# Designing an antibody Fv against a DUF4258 protein

The target is a DUF4258 domain-containing protein from the DPANN group of archaea, possibly just one domain of it. The site combines helix and strand surfaces with nearby loops and the C-terminal end of the sequence.

Target: MALKIRYSKYAREQMVLRGITEREVEEGIRKGIKQFQPPNKILSEYSYYTVVYKKIKDTCFVITIKPRW

Starting Fv: VH: QVQLQESGAEVMKPGASVKISCKATGYTSTSGNLEWVKQRPGHGLEWIGEINPGNGRTYYNEKFKGKATFTADTSSNTAYMQLSSLTSEDSAVYYCARTLFGNAYWGQGTTLTVSS VL: DIELTQSPATLSVTPGDSVSLSCRASQSIDNYLHWYQQKSHESPRLLIKYANQLMSGIPSRFSGSGSGTDFTLSINSVETEDFGMYFCQQFSGRPPTFGGGTKLEIK

The predicted pose of the binder on its target:
């Protein structure tokens, strides 16, 4: 099932900087190990990166991508 | 609790190949990459590369392309690094490592000695 | 590759002294820097993540500061168990790289 994903401007900039594709972001959201960061952030650690997002209705809104180390 | 157990020390001749293993036990996940690091006296720590154990995708430090090859067997939670065409420059301690939720896990190290 | 330059290479001190170890990056790495301790015949141990976040179980005499290119590991009142090697590691870009290390030794 396809995820509904939207990206902040900052997330897009981080994706370009780090060479991370939309497919990799989706894979990270699907397969990453989740940690909840109150009030509404989800950190999904996967591969060499962490996807930081929040859920708005049925959409994952990606705030940033950071290195996983 | 996560533990990374590496294979035992190796003594090899120049030109040979060696395969070092890294077995994860305890909490095991295929979400984060497993990394390999080389340590020689006088040369510090060098990152060799990483493998996504869930899908087998790899990334190598340019310095080690052609030298190191990573594989993973998800059924046994074991990753492997093969070093080819060994020279004395390959004599080192090799670590596997992994970071998960800001916790760093390191194998005990595998000492490789390459001598004629 | 992003180079990390650690100084001094060796720091000889008496227990009770307070010390600062330097790590300088060749370009900005934001706060994507870890500090590791390594004692003889042991694997590296993560002390401080993200430049200034002390790992659980690490004594509060350890602290980290800095961002961008200049980073400092501080040890307030060195204890005998603190002697060994200290490495910084950047993970802002691939490949992650390590500094050459600072050896903390007894005077």

Numbering is sequential along each chain. Binder residues are labelled VH or VL, and unlabelled ones belong to the target. All structures and effects were computed, not measured by experiment.

## The VH loops and the target's S47 and W69

When it came to VH T99->V, predicted binding got better. This CDR-H3 residue lay against W69 and made a backbone hydrogen bond to R68, and valine kept both. Replacing a hydroxyl with a methyl plausibly suited the indole next door. VL Q89 also came into contact with W69, VL F91 with R68 and VH Y59 with Y48, while CDR-H3 lost some contact with I33, K34 and Q35. This variant became the current lead.

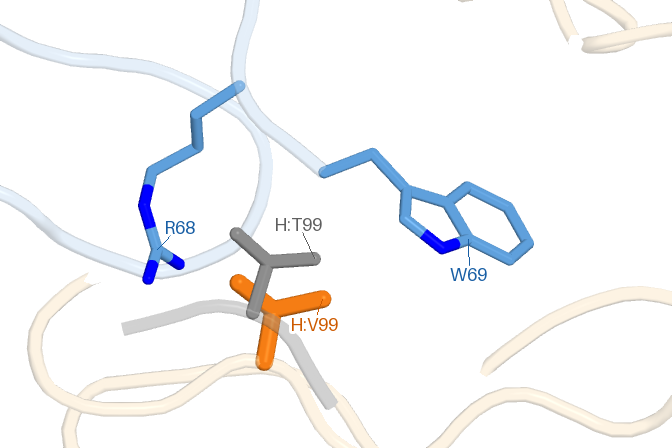
VH T99->V beside R68 and W69, with the old side chain gray, the new one orange and target residues blue. Here and below, any dashes link polar atoms that lie close in one sampled model; the text follows the consensus of the predictions, so the two can differ.

In terms of predicted binding, VH E50->F was neither a gain nor a loss. The CDR-H2 glutamate had only grazed Y48, whereas phenylalanine rested against S47 and Y48. However, the docking changed and VH S31 lost its backbone hydrogen bond to S47, perhaps cancelling the benefit. The substitution was not kept.

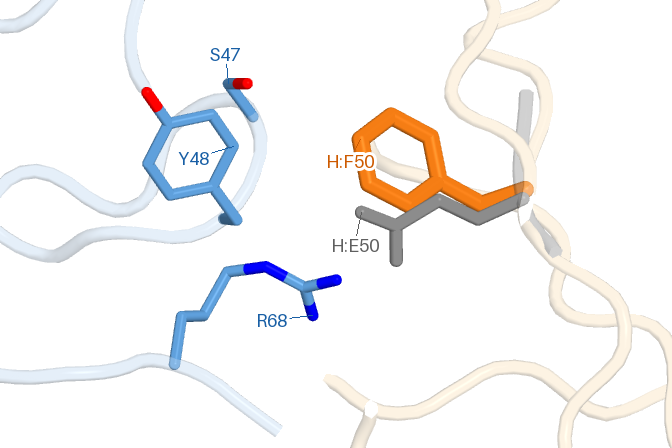
VH E50->F near S47, Y48 and R68, with the old binder laid onto the new pose.

With VH S31->G, binding was predicted to be poorer. In CDR-H1, serine had touched I33 and Y46 and bonded backbone to backbone with S47. Glycine only skimmed the surface, and VH N33 also lost its hydrogen bond to S47. Glycine's flexibility and missing side chain probably loosened the loop.

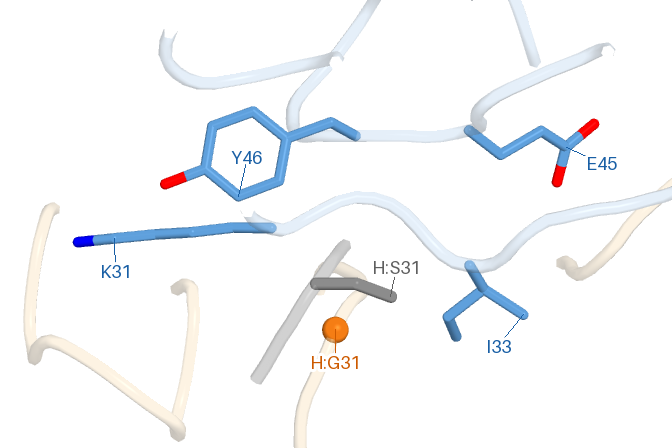
VH S31->G near K31, I33, E45 and Y46.

The VH T30->W variant performed far worse than the current lead in the predictions. Threonine had brushed Y46, but tryptophan found no stable partner. The Fv settled differently, losing hydrogen bonds to S47 and E27, which a new salt bridge from VH E50 to R68 did not offset. The bulky ring may have disturbed CDR-H1.

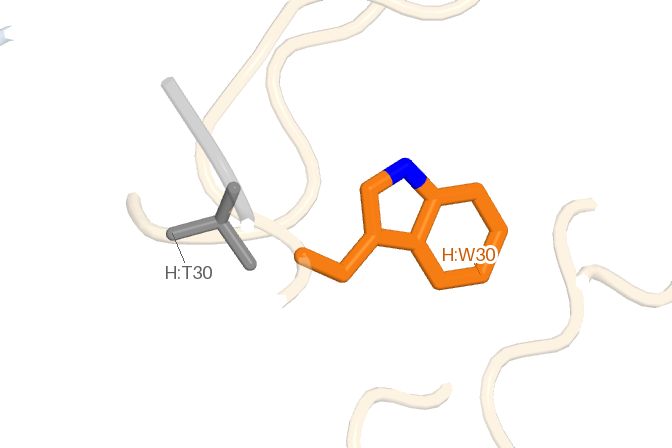
VH T30->W, with the old binder laid onto the new pose and no target residue close enough to draw.

## The VL loops around Y48, P67 and W69

For VL Q89->Y, modelled binding got worse. Tyrosine preserved this CDR-L3 position's contact with W69 and added a hydrogen bond to it, while VH Y59 lost Y48. The contacts don't clearly explain the decline, though a larger ring may have crowded the pocket.

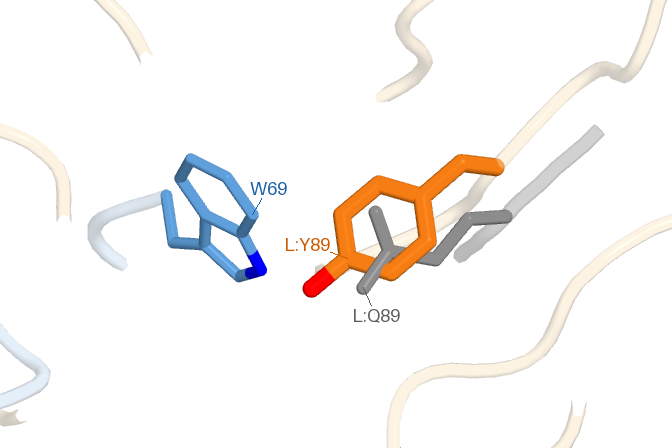
VL Q89->Y beside W69.

VL R94->F was a large step backward in predicted binding. The CDR-L3 arginine had lain along Y48, and with phenylalanine the complex could not be modelled reliably. A long, flexible, charged side chain may suit this spot better than a rigid ring, but there were no trustworthy new contacts to inspect.

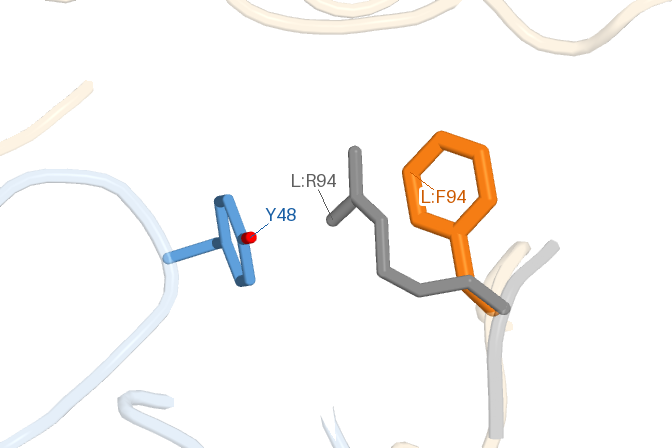
VL R94->F beside Y48.

With VL Y32->K, binding was expected to be much poorer. The CDR-L1 tyrosine had rested on P67, a common pairing of aromatic ring and proline. Lysine left the docking uncertain, possibly because it offered no flat face and put positive charge near R18 and K66.

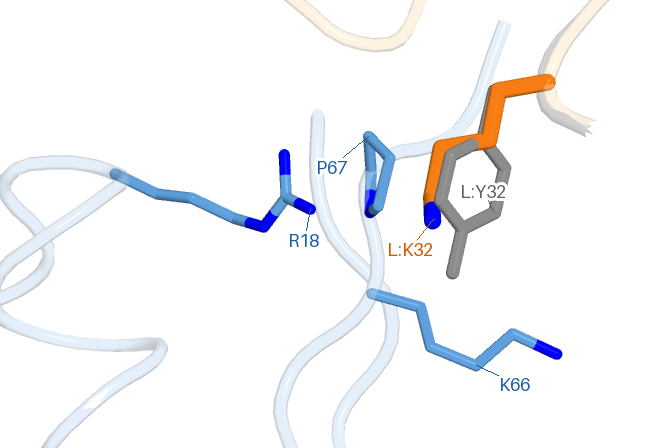
VL Y32->K near R18, K66 and P67, with the variant laid onto the earlier design's pose.

## CDR-H3, CDR-H2 and CDR-L3

The VH G102->H variant fared far worse than the current lead in the modelling. This CDR-H3 glycine had only slight contact with E45, yet histidine yielded no dependable binding geometry. The loop may need glycine's small size or backbone freedom.

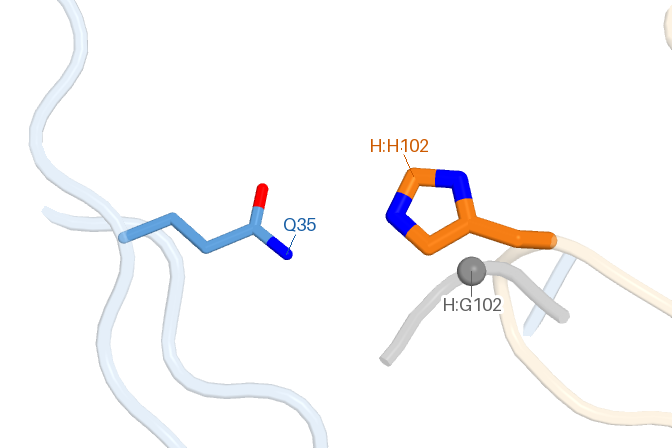
VH G102->H near Q35.

When VH N55->D, VL Q89->I and VL R94->E were combined, predicted binding got far worse. Aspartate lost the asparagine's hydrogen bond to E27, as might be expected between like charges. Isoleucine still touched W69, but glutamate hardly reached Y48. The Fv also moved, and CDR-H1's bonding to S47 was rearranged. No single substitution could be blamed.

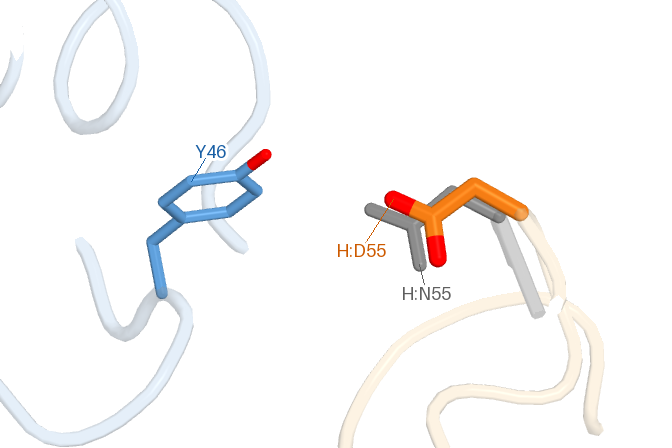
VH N55->D near Y46, with the old binder laid onto the new pose.

In predicted binding, VL F91->Y was a step backward. Phenylalanine had contacted P67, R68 and W69, whereas tyrosine retained only W69. VL R94 gained a hydrogen bond to Y48, but the added hydroxyl seemingly kept the ring from sitting snugly against the target's tail.

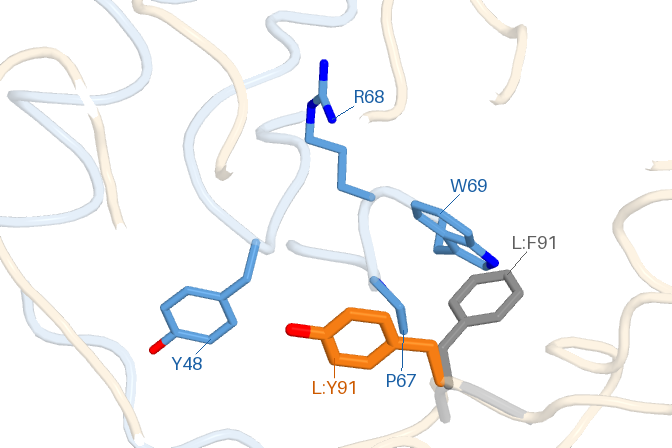
VL F91->Y with Y48, P67, R68 and W69.

## CDR-H1 and the surrounding loops

With VH L34->M, binding was predicted to be better. Neither side chain made lasting contact with the target, so the contacts don't explain the gain. Methionine might support CDR-H1 differently from within the domain. It joined VH V99 in the current lead.

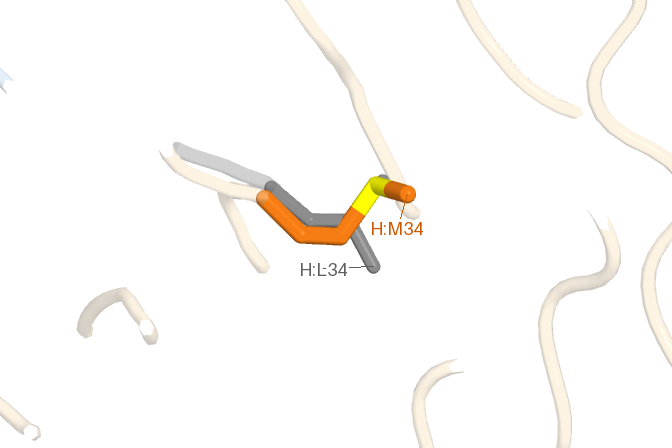
VH L34->M, with no target residue close enough to draw.

The variant carrying VH R57->V, VH F101->P and VL R94->F performed far worse in the predictions, giving no credible docking. It removed side chains that had formed a salt bridge with E24 and contacted I33 and Y48, respectively. VL R94->F had already been this disruptive alone, so little could be learned about the other two.

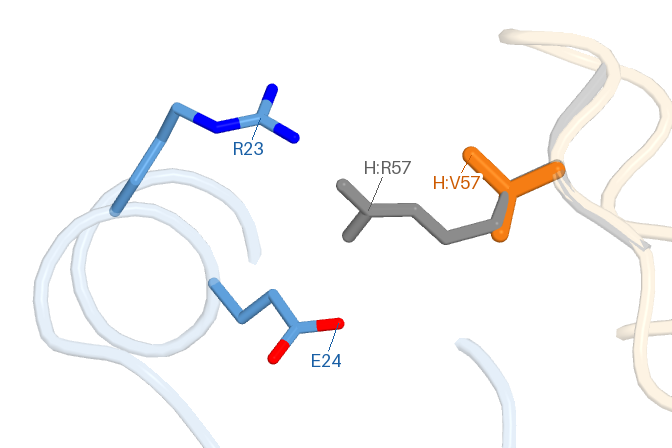
VH R57->V near R23 and E24, with the variant laid onto the earlier design's pose.

For VH T30->M, VH N33->T and VL H34->I together, computed binding got far worse. Methionine lost the faint contact with Y46. Threonine still touched S47 and isoleucine still touched W69, but the original hydrogen bonds to S47 and to the W69 backbone were gone. Those polar losses may have mattered, although their effects were not separated.

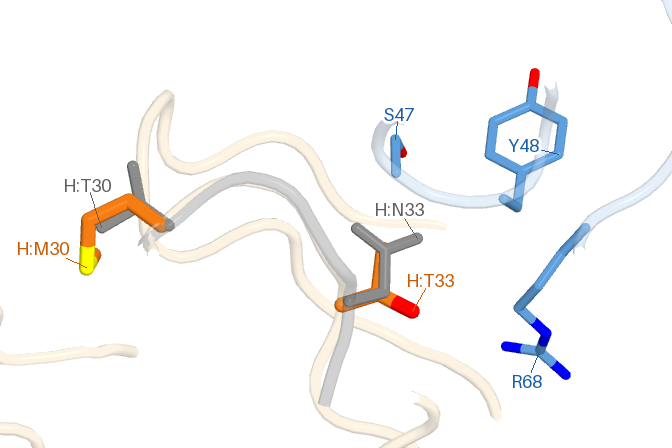
VH N33->T and VH T30->M near S47, Y48 and R68.

## The W69 pocket and the helical edge

In terms of predicted binding, VH R57->K with VL F91->G and VL P96->V was a setback. Lysine made no salt bridge with E24 here. Glycine traded the ring's contacts with P67, R68 and W69 for a backbone hydrogen bond to W69, and valine hardly met the indole that proline had rested against. Stripping the pocket's lining is a plausible cause.

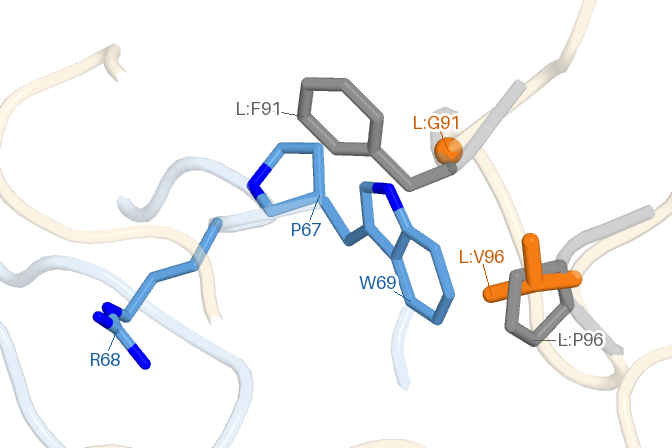
VL F91->G and VL P96->V around P67, R68 and W69.

With VL Y32->I, binding was expected to be far poorer. Isoleucine still touched P67, but VL F91 lost contact with R68. Taken with the lysine result, this suggested that the position needs tyrosine's broad ring, and that hydrophobicity alone is not enough.

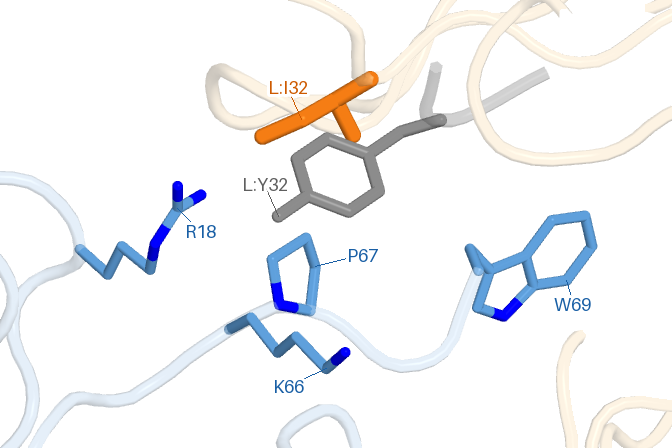
VL Y32->I near R18, K66, P67 and W69.

The variant with VH S31->A, VH G54->E and VH R57->K outperformed the current lead in the predictions. Unlike glycine, alanine kept the I33 contact and the backbone bond to S47, suggesting that the serine hydroxyl was dispensable. Glutamate reached K31, a complementary charge, where VH G54 had made no lasting contact. Lysine preserved the E24 salt bridge this time, and VH W47 gained contact with W69. None could be credited individually, and all three were carried forward.

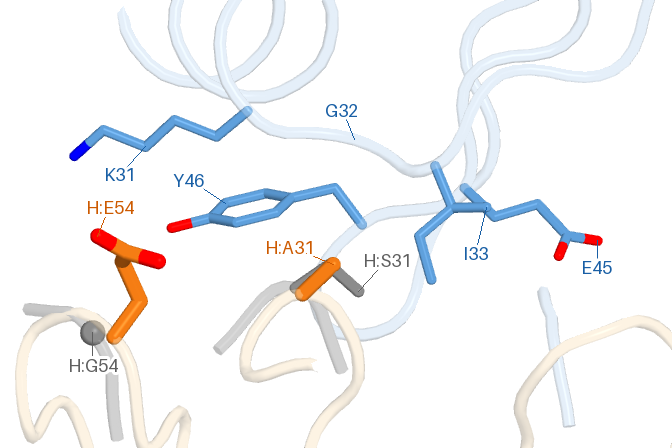
VH S31->A and VH G54->E near K31, G32, I33, E45 and Y46.

When it came to VH F101->W, VL F91->G and VL S92->Y together, predicted binding got worse. Tryptophan held on to I33 and added a backbone hydrogen bond to E45, while tyrosine kept the backbone bond to R18. Glycine again gave up close contact with P67, R68 and W69, and the VH N33 hydrogen bond to S47 and VH K57 salt bridge were lost. The missing VL ring was a likely contributor, though it was never removed on its own.

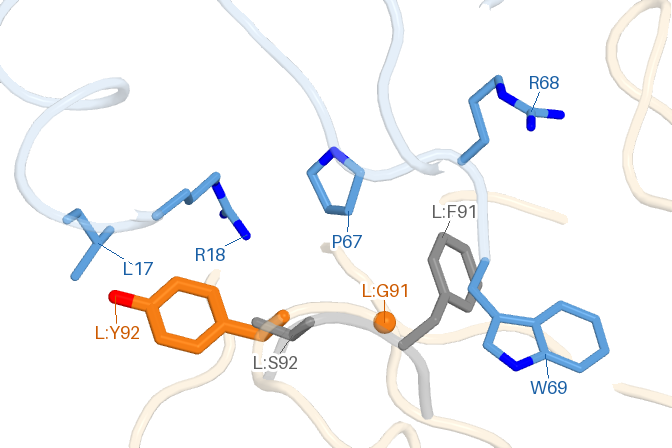
VL F91->G and VL S92->Y near L17, R18, P67, R68 and W69.

## What this target wants from a binder

The best design carried VH S31->A, L34->M, G54->E, R57->K and T99->V, with VL unchanged. It was predicted to bind far better than the starting Fv, with a confidently modelled interface.

Final Fv: VH: QVQLQESGAEVMKPGASVKISCKATGYTSTAGNMEWVKQRPGHGLEWIGEINPENGKTYYNEKFKGKATFTADTSSNTAYMQLSSLTSEDSAVYYCARVLFGNAYWGQGTTLTVSS VL: DIELTQSPATLSVTPGDSVSLSCRASQSIDNYLHWYQQKSHESPRLLIKYANQLMSGIPSRFSGSGSGTDFTLSINSVETEDFGMYFCQQFSGRPPTFGGGTKLEIK

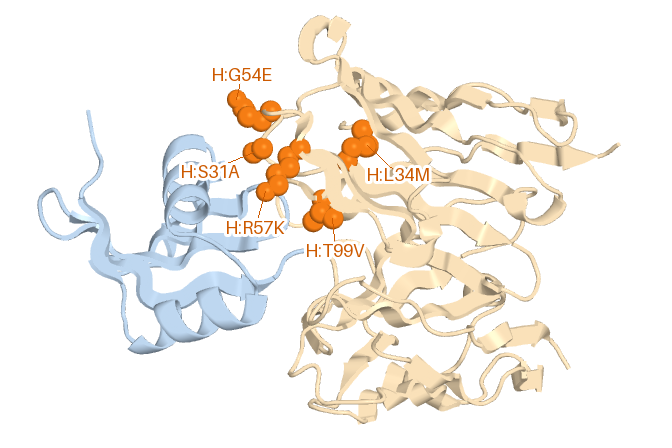
The final complex, with the target pale blue, the binder pale orange and side chains that differ from the start as orange spheres.

The predictions favored a close-fitting pocket for W69, shared between the chains. VH E35, W47, V99 and W106 and VL Q89, F91 and P96 lined it, while VL H34 bonded to the W69 backbone. Valine was preferred to threonine at VH 99, and phenylalanine to tyrosine at VL 91. Nearby, P67 favored the aromatic VL Y32, Y48 was flanked by VL R94 and VH Y59, and the VL S92 backbone bonded to R18.

On the VH side, the models favored a small non-glycine residue at 31 and asparagine at 33 to hold S47, supported by VH N52 at Y46 and VH F101 at I33. Methionine helped at VH 34 without touching the target. At the helical edge, the best design placed acidic VH E54 by K31 and basic VH K57 by E24.

The predictions argued against bulk at VH 30, VH 102 and VL 89, against replacing VL Y32 or R94, and, less directly, against emptying VL 91. An added contact was not enough by itself, since several variants gained one and still had poorer predicted binding.